# Editing a minibinder against an archaeal 4Fe-4S protein

The binder covers a surface of loops and short helices, where prolines and other nonpolar side chains lie among polar groups and exposed backbone. This surface belongs to a 4Fe-4S dicluster domain-containing protein from a Nitrososphaeria archaeon, and the sequence used may be just one domain of it.

Target sequence: MFNNMVSQFLSMSTWRGVPREIIPWYPTVIDELCNGCQKCFRMCPTKVYEWNEEKSVPIVRDPLKCIVGCSNCANACPTKAIMFPPIEILSSFERF

Starting 81-residue minibinder: GPKMSPELQKKVDEAVEAAKKKTKNDATVELQEAGVKLNYEMVKDSKEAEEAFEKAMKKNKHPAQALQRFIFELIKIAANQ

Backbone model:
């Protein structure tokens, strides 16, 4: 019998057969560079971000909702405040 | 794999604390901390892993980016051994 943690892990989303949780693909926001434009928060199709009203910066609320390989928010960020790892790290998870 | 040296563990802990201060998202930093622990255990050569940490810290001024990069380097090392 799987324990609750293992069972939840196995039932969660996967990327090419790999559990999403072990793939470190999600944005890192550098608050000091952010100009408060909200483009990232508004454009994210899977709602990775919340908006911090007090500081006028995004919060990466649900990092595991980030689509593996997507960096559209970083490309759109006018101050380059959003960083992703190099795309080639994903080849370490591809088995085909 | 080998245990993380006390010196490296201290540096990783410092990077985690710095990342929490510089980002408003503890959820991401917690994933990064867990990712370091998980992937470090997969690496056979502790010297190569320590070099990867120093490289990640040098190349990434923001500590949360450095932690994310360190995880990727550990994954690459484990995949090639």
């Amino acid at each position: 019998m799987f324990n609750n943690m293992v069972s939840q892990f196995l039932s969660m989303s996967t990327w090419r057969g790999v559990p999403r949780e072990i793939i470190p693909w999600y944005p890192t926001v550098i608050d000091e560079l952010c100009n408060g434009c909200q483009k990232c928060f508004r454009m994210c199709p899977t709602k990775v971000y919340e908006w911090n009203e007090e500081k006028s910066v995004p919060i990466v609320r649900d990092p595991l909702k980030c689509i593996v390989g997507c960096s559209n928010c970083a490309n759109a960020c006018p101050t380059k405040a959003i960083m992703f790892p190099p795309i080639e790290i994903l080849s370490s998870f591809e088995r085909f | 794999g080998p245990k993380m040296s006390p010196e490296l563990q201290k540096k990783v802990d410092e990077a985690v604390e710095a990342a929490k201060k510089k980002t408003k998202n503890d959820a991401t930093v917690e994933l990064q901390e867990a990712g370091v622990k998980l992937n470090y255990e997969m690496v056979k050569d502790s010297k190569e892993a320590e070099e990867a940490f120093e490289k990640a810290m040098k190349k990434n001024k923001h500590p949360a980016q450095a932690l994310q990069r360190f995880i990727f380097e550990l994954i690459k090392i484990a995949a090639n051994q």

Binder helix 2 lies against target Y26, P63 and L64, while helix 4 covers target P24, T28, M83, P85, P86, I89 and F93. All structures and binding outcomes here are computed, with nothing measured. Each mutant is made from and compared with the template, the best design so far.

## Q32L

In helix 2, binder Q32 only grazes target Y26 and T28. Following Q32L, the complex shows essentially unchanged predicted binding, and the starting design remains the template. Leucine merely brushes target Y26, so it probably buries little surface. Nearby, binder D26 gains contacts with target I59 and V60, to no clear benefit.

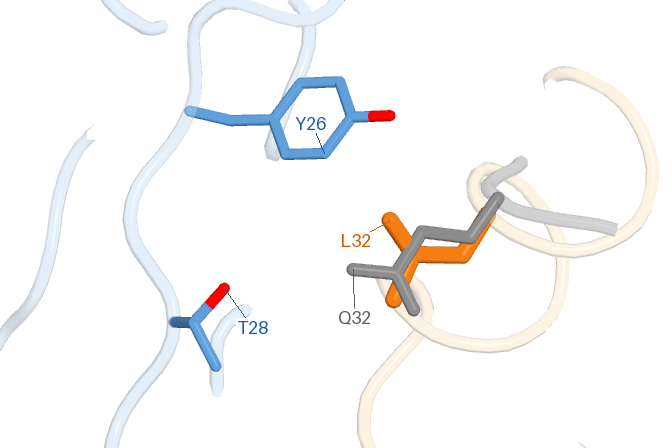
Q32L, with the old side chain in gray, the new one in orange, and target Y26 and T28 in blue. Only one of the repeated predictions is pictured each time, with dashes for its possible hydrogen bonds; the discussion ignores those that don't recur across predictions.

## F72L

Binder F72, in helix 4, rests on target P86 and I89. With leucine there, the mutant is predicted to underperform the template and is set aside. No reliable bound arrangement emerges, but a smaller side chain may cover this nonpolar patch less well than a ring.

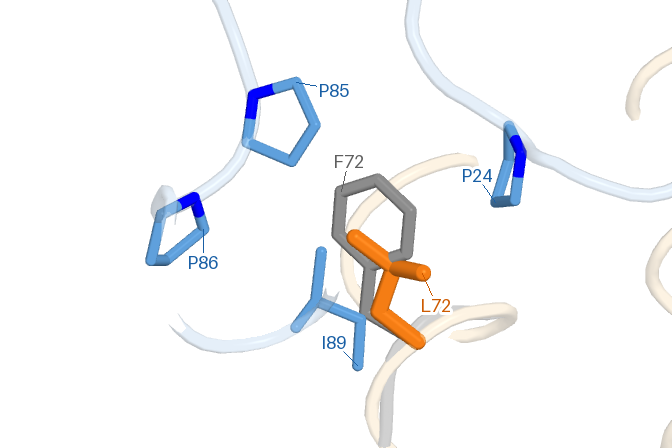
F72L laid onto the template's pose, near target P24, P85, P86 and I89.

## F72Y

Tyrosine adds a hydroxyl to the same ring over target P86 and I89. F72Y is expected to leave binding about as it is, and is not kept. The ring still meets target I89, though no longer P86, suggesting that either aromatic residue serves.

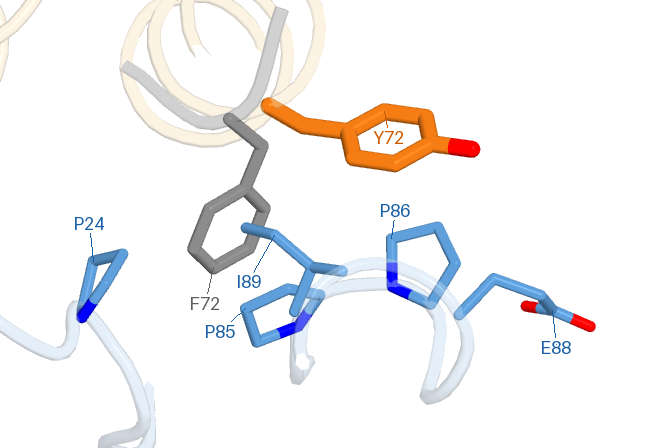
F72Y beside target P86, E88 and I89.

## L31Q

Binder L31, in helix 2, sits against target Y26, P63 and L64. Versus the template, L31Q is predicted to bind better, and it becomes the new template.

Glutamine keeps all three contacts and adds a hydrogen bond to the backbone of target E21. Binder T28 and N39 also gain hydrogen bonds to the target backbone, at P27 and I22 respectively, and binder Q32 settles against target Y26. Glutamine probably suits this site because its methylene groups preserve packing while its amide reaches a polar partner.

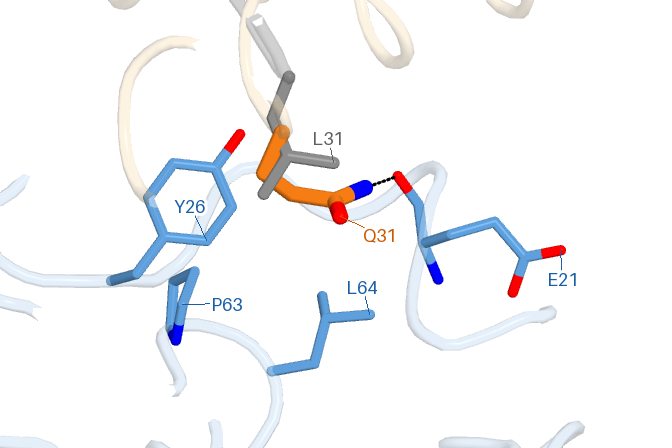
L31Q among target E21, Y26, P63 and L64.

## K3P

Binder K3 lies in a loop near the N terminus and has no lasting contact with the target. When K3P is modeled, the complex is largely unaffected, so lysine stays. Proline makes no steady contact either, and stiffening this distant loop seems to matter little.

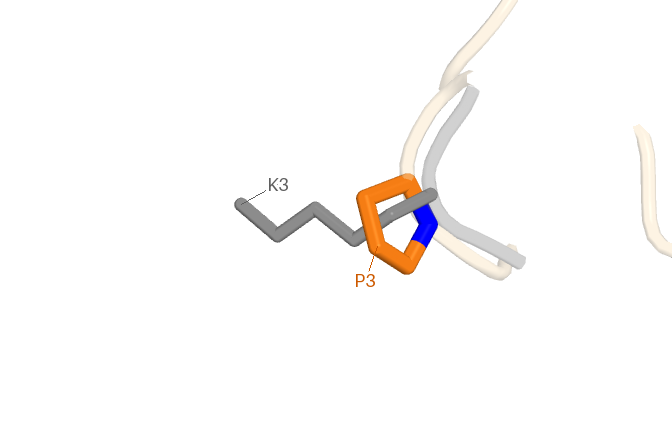
K3P, with no target residue close enough to be drawn.

## I75H

In helix 4, binder I75 touches target P24, I89 and F93. Following I75H, predicted binding is about the same, and the template stands. Histidine hydrogen-bonds to the backbone of target S92 and lies against F93 and F96. These new partners may offset the loss of target P24 and I89.

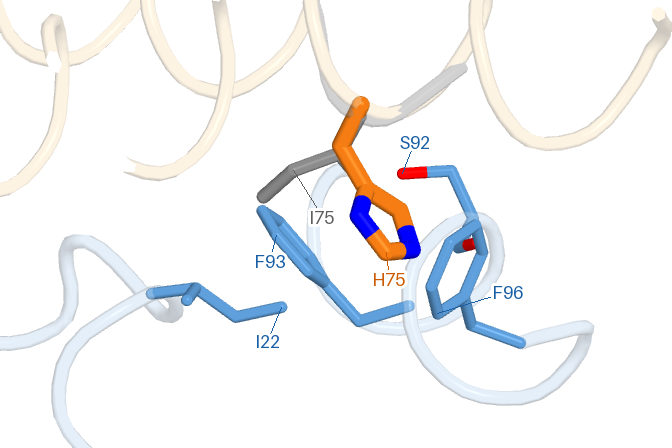
I75H, with the old binder laid onto the new pose, near target I22, S92, F93 and F96.

## Q32F

Binder Q32 now leans on target Y26. The phenylalanine mutant falls far below the template in the prediction and is dropped. It has no dependable docked structure. Since leucine is tolerated here in the starting design, the large, rigid ring is a likelier problem than the loss of polarity.

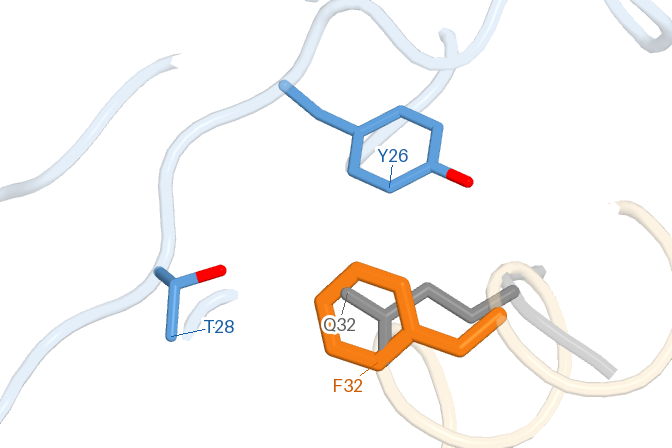
Q32F beside target Y26 and T28.

## Q68H

In the current template, binder Q68 in helix 4 contacts target P85. Q68H is expected to weaken binding and is not adopted. Yet histidine touches target Y26 and P85, and hydrogen-bonds to target T28 and the P24 backbone. These contacts do not explain the decline, a reminder that added interactions need not improve a design.

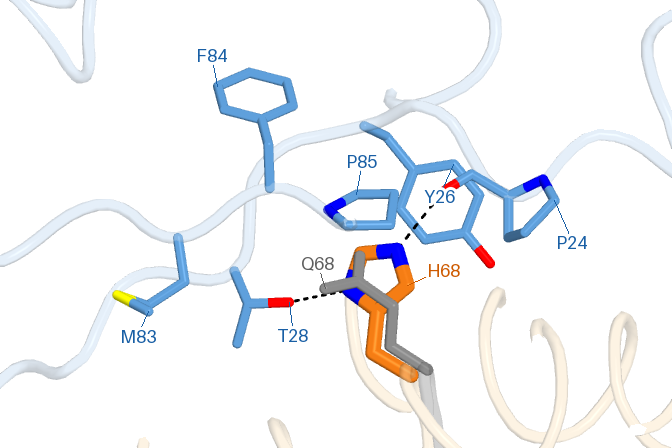
Q68H among target P24, Y26, T28 and P85.

## Q68D

Aspartate puts a shorter, charged side chain where binder Q68 meets target P85. Versus the template, Q68D is predicted to bind worse, so glutamine stays. Aspartate hardly reaches target T28 and P85, and its carboxylate may lose contact with water while gaining little in return.

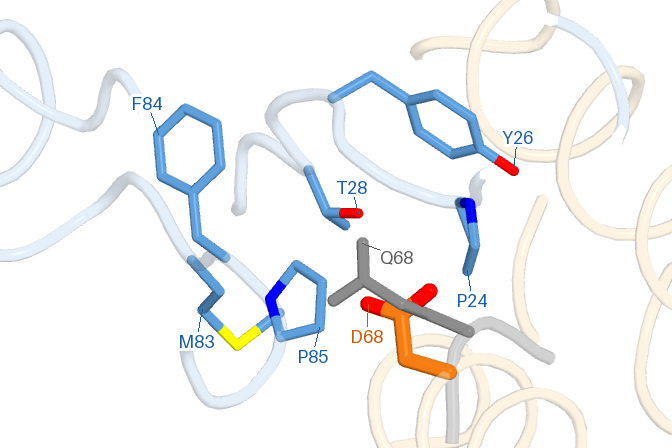
Q68D near target T28, M83 and P85.

## Q68P

Proline now replaces the same glutamine next to target P85. When Q68P is modeled, the complex is strongly destabilized, and the edit is discarded. The binder cannot be placed with confidence. Proline lacks the backbone NH that helical hydrogen bonding needs, so it plausibly distorts helix 4.

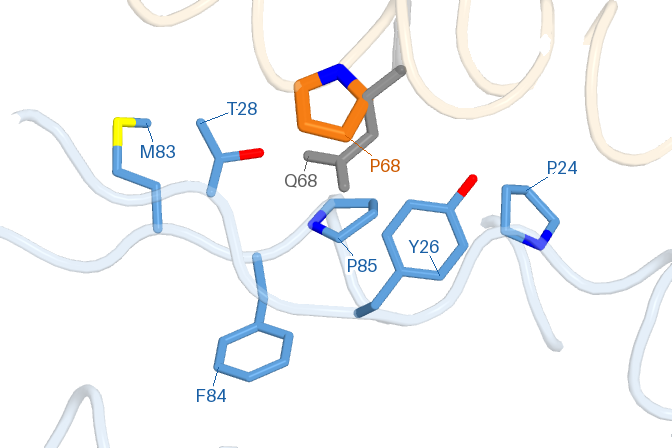
Q68P near target T28, M83, F84 and P85.

## F72K

Binder F72 rests on target I89 in this template. Following F72K, the complex shows severely impaired predicted binding, and phenylalanine is retained. No convincing binding mode is found. Together with the leucine and tyrosine mutants, this suggests that the patch prefers a broad ring and is especially unsuited to a flexible, charged chain.

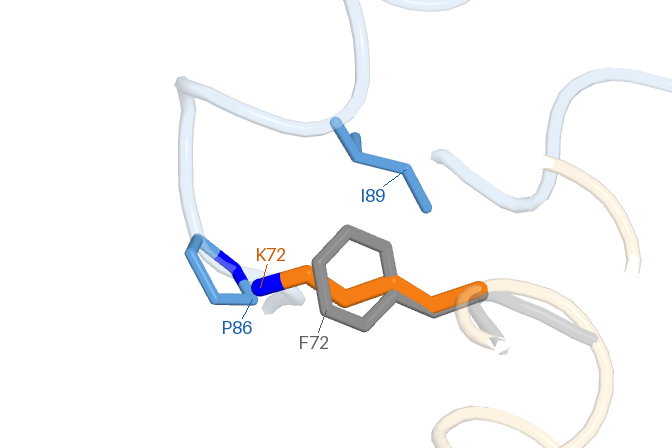
F72K laid onto the template's pose, beside target P86 and I89.

## Q31K

Binder Q31 hydrogen-bonds to the backbone of target E21 and touches Y26, P63 and L64. The lysine mutant is predicted to underperform the template and is left behind. Its placement is uncertain, but a positive charge may be harder to accommodate against these largely nonpolar neighbors than leucine or a neutral amide.

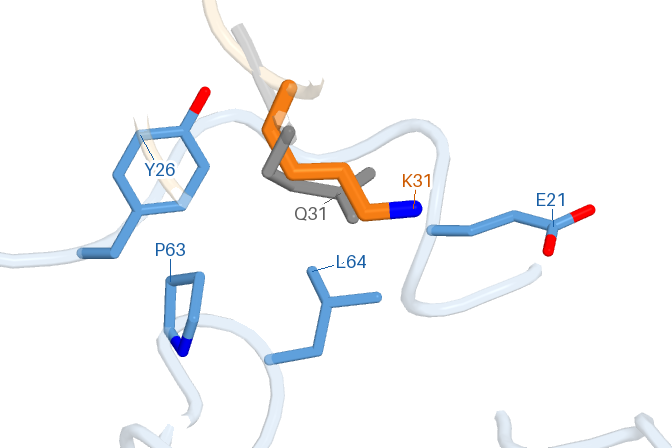
Q31K among target E21, Y26, P63 and L64.

## Q65L

Binder Q65, early in helix 4, contacts target M83. Q65L is expected to improve binding greatly, and it joins L31Q in the template.

Leucine keeps target M83 and also reaches target T28 and I30. Around it, binder Q68 gains a hydrogen bond to the backbone of target M83, and binder T28 meets target T28. Methionine, isoleucine and the threonine methyl group offer a nonpolar surface, which leucine likely buries more favorably than an amide does.

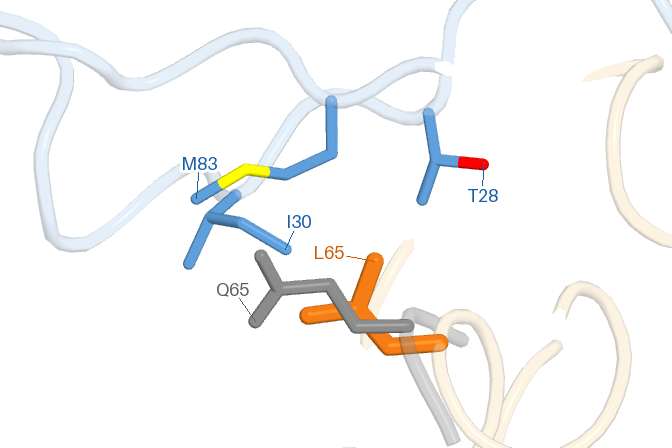
Q65L beside target T28, I30 and M83.

## I71V

Binder I71, in helix 4, lies on target P24, and valine shortens it by one carbon. Versus the template, I71V is predicted to bind far worse and is rejected. Valine still touches target P24, but binder Q68 loses its hydrogen bond to the target M83 backbone. The helix may sit differently, although the contacts only partly explain so large a loss.

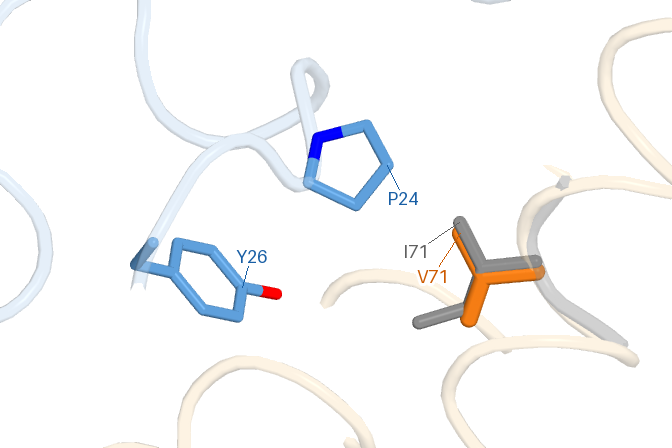
I71V beside target P24 and Y26.

## T28D

Binder T28, in helix 2, nestles against target Y26, T28 and V60 and hydrogen-bonds to the backbone of target P27. When T28D is modeled, the complex is greatly destabilized, so threonine stays. There is no trustworthy pose to inspect. Aspartate probably fits poorly because it brings charge into a close-packed site and lacks threonine's methyl group and hydrogen-bond-donating hydroxyl.

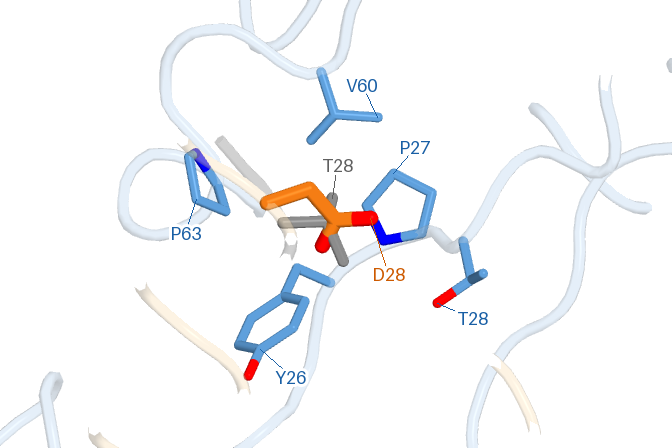
Binder T28D among target Y26, P27, T28, V60 and P63.

## G35D

Binder G35, in helix 2, has no side chain and no persistent target contact. Following G35D, the complex shows improved predicted binding, and the edit is carried forward with L31Q and Q65L.

Aspartate reaches target P24 and hydrogen-bonds to target Y26. Meanwhile, binder L38, N39 and A79 lose contacts with target E21, I22 and S92, respectively. Filling an empty spot with an acceptor for the tyrosine hydroxyl may outweigh those losses, and replacing glycine may also steady the helix.

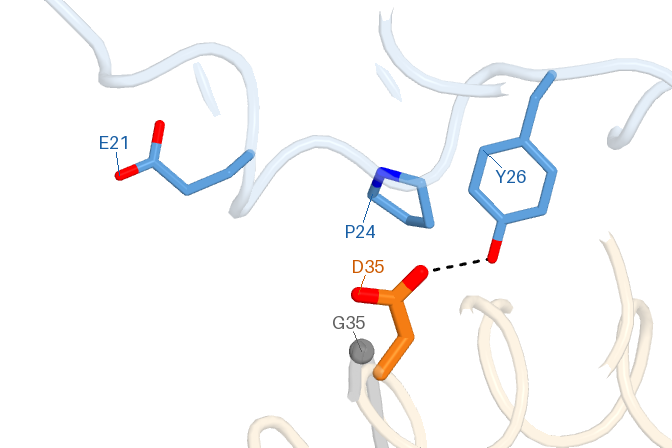
G35D near target E21, P24 and Y26.

## A79G

Near the end of helix 4, binder A79 hydrogen-bonds through its backbone to target R95. The glycine mutant roughly matches the template in predicted binding and is not kept. Glycine holds no steady contact, which suggests that this peripheral bond contributes little.

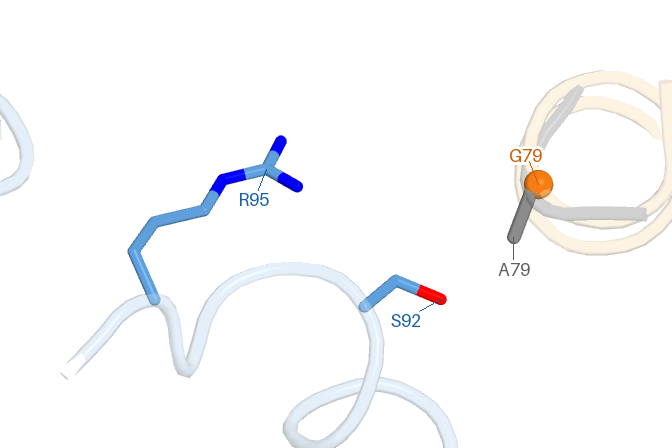
A79G near target S92 and R95.

## Q68N

Binder Q68 now hydrogen-bonds to target T28 and the M83 backbone, and touches target F84 and P85. Q68N is expected to leave binding much as it is, so the template is unchanged. Of those contacts, asparagine keeps only the bond to target T28. A neutral amide may matter more than reach, although histidine, aspartate and proline are assessed only on an earlier template.

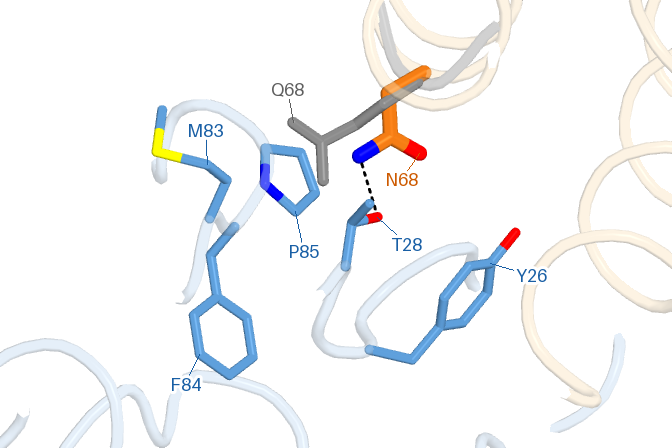
Q68N among target T28, M83, F84 and P85.

## Q31A

Binder Q31 still touches target Y26, P63 and L64, but in this template has no hydrogen bond to target E21. Versus the template, Q31A is predicted to bind about equally well, and glutamine stays. Alanine keeps contact with target Y26 and P63, and the backbones of binder A31 and Q32 both hydrogen-bond to that tyrosine. These bonds may compensate for the shorter side chain.

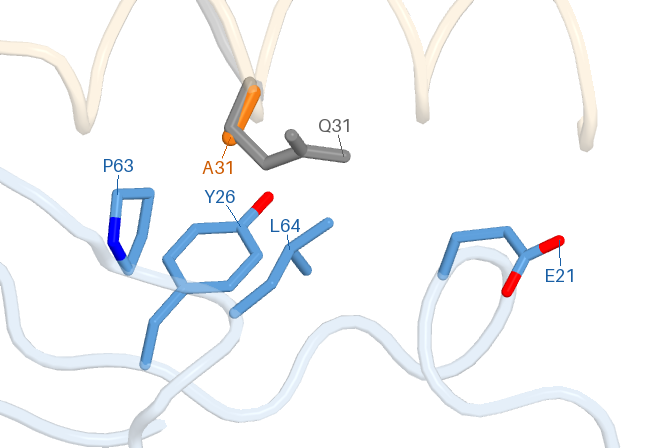
Q31A among target E21, Y26, P63 and L64.

## What this target wants from a binder

The best design carries L31Q, G35D and Q65L. It is predicted to bind far better than the starting design, with a confidently modeled interface.

Final sequence: GPKMSPELQKKVDEAVEAAKKKTKNDATVEQQEADVKLNYEMVKDSKEAEEAFEKAMKKNKHPALALQRFIFELIKIAANQ

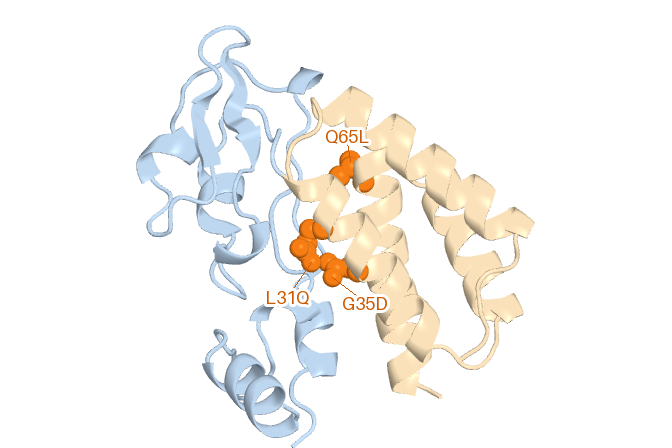
The final complex, with the target in pale blue, the binder in pale orange, and the L31Q, G35D and Q65L side chains as orange spheres.

Along binder helix 4, the predictions favor nonpolar side chains of the appropriate size: leucine at 65 against target T28, I30 and M83, isoleucine at 71 on target P24, and an aromatic ring at 72 over target I89. Between them, position 68 does best with a neutral amide that can hydrogen-bond to target T28. Position 75 accepts isoleucine or histidine.

Along helix 2, they favor close contact around target Y26, with threonine at 28, an uncharged glutamine or alanine at 31, glutamine at 32 (or leucine, in the starting design), and aspartate at 35. At the rim, binder K22 and K24 form modeled salt bridges with target E32 and D31, though no mutant tests their value.

The predictions argue against aspartate at binder positions 28 and 68, lysine at 31 and 72, phenylalanine at 32, histidine or proline at 68, and smaller side chains at 71 and 72. The one added charge they favor, at 35, fills a vacant spot and finds a hydrogen-bond partner there.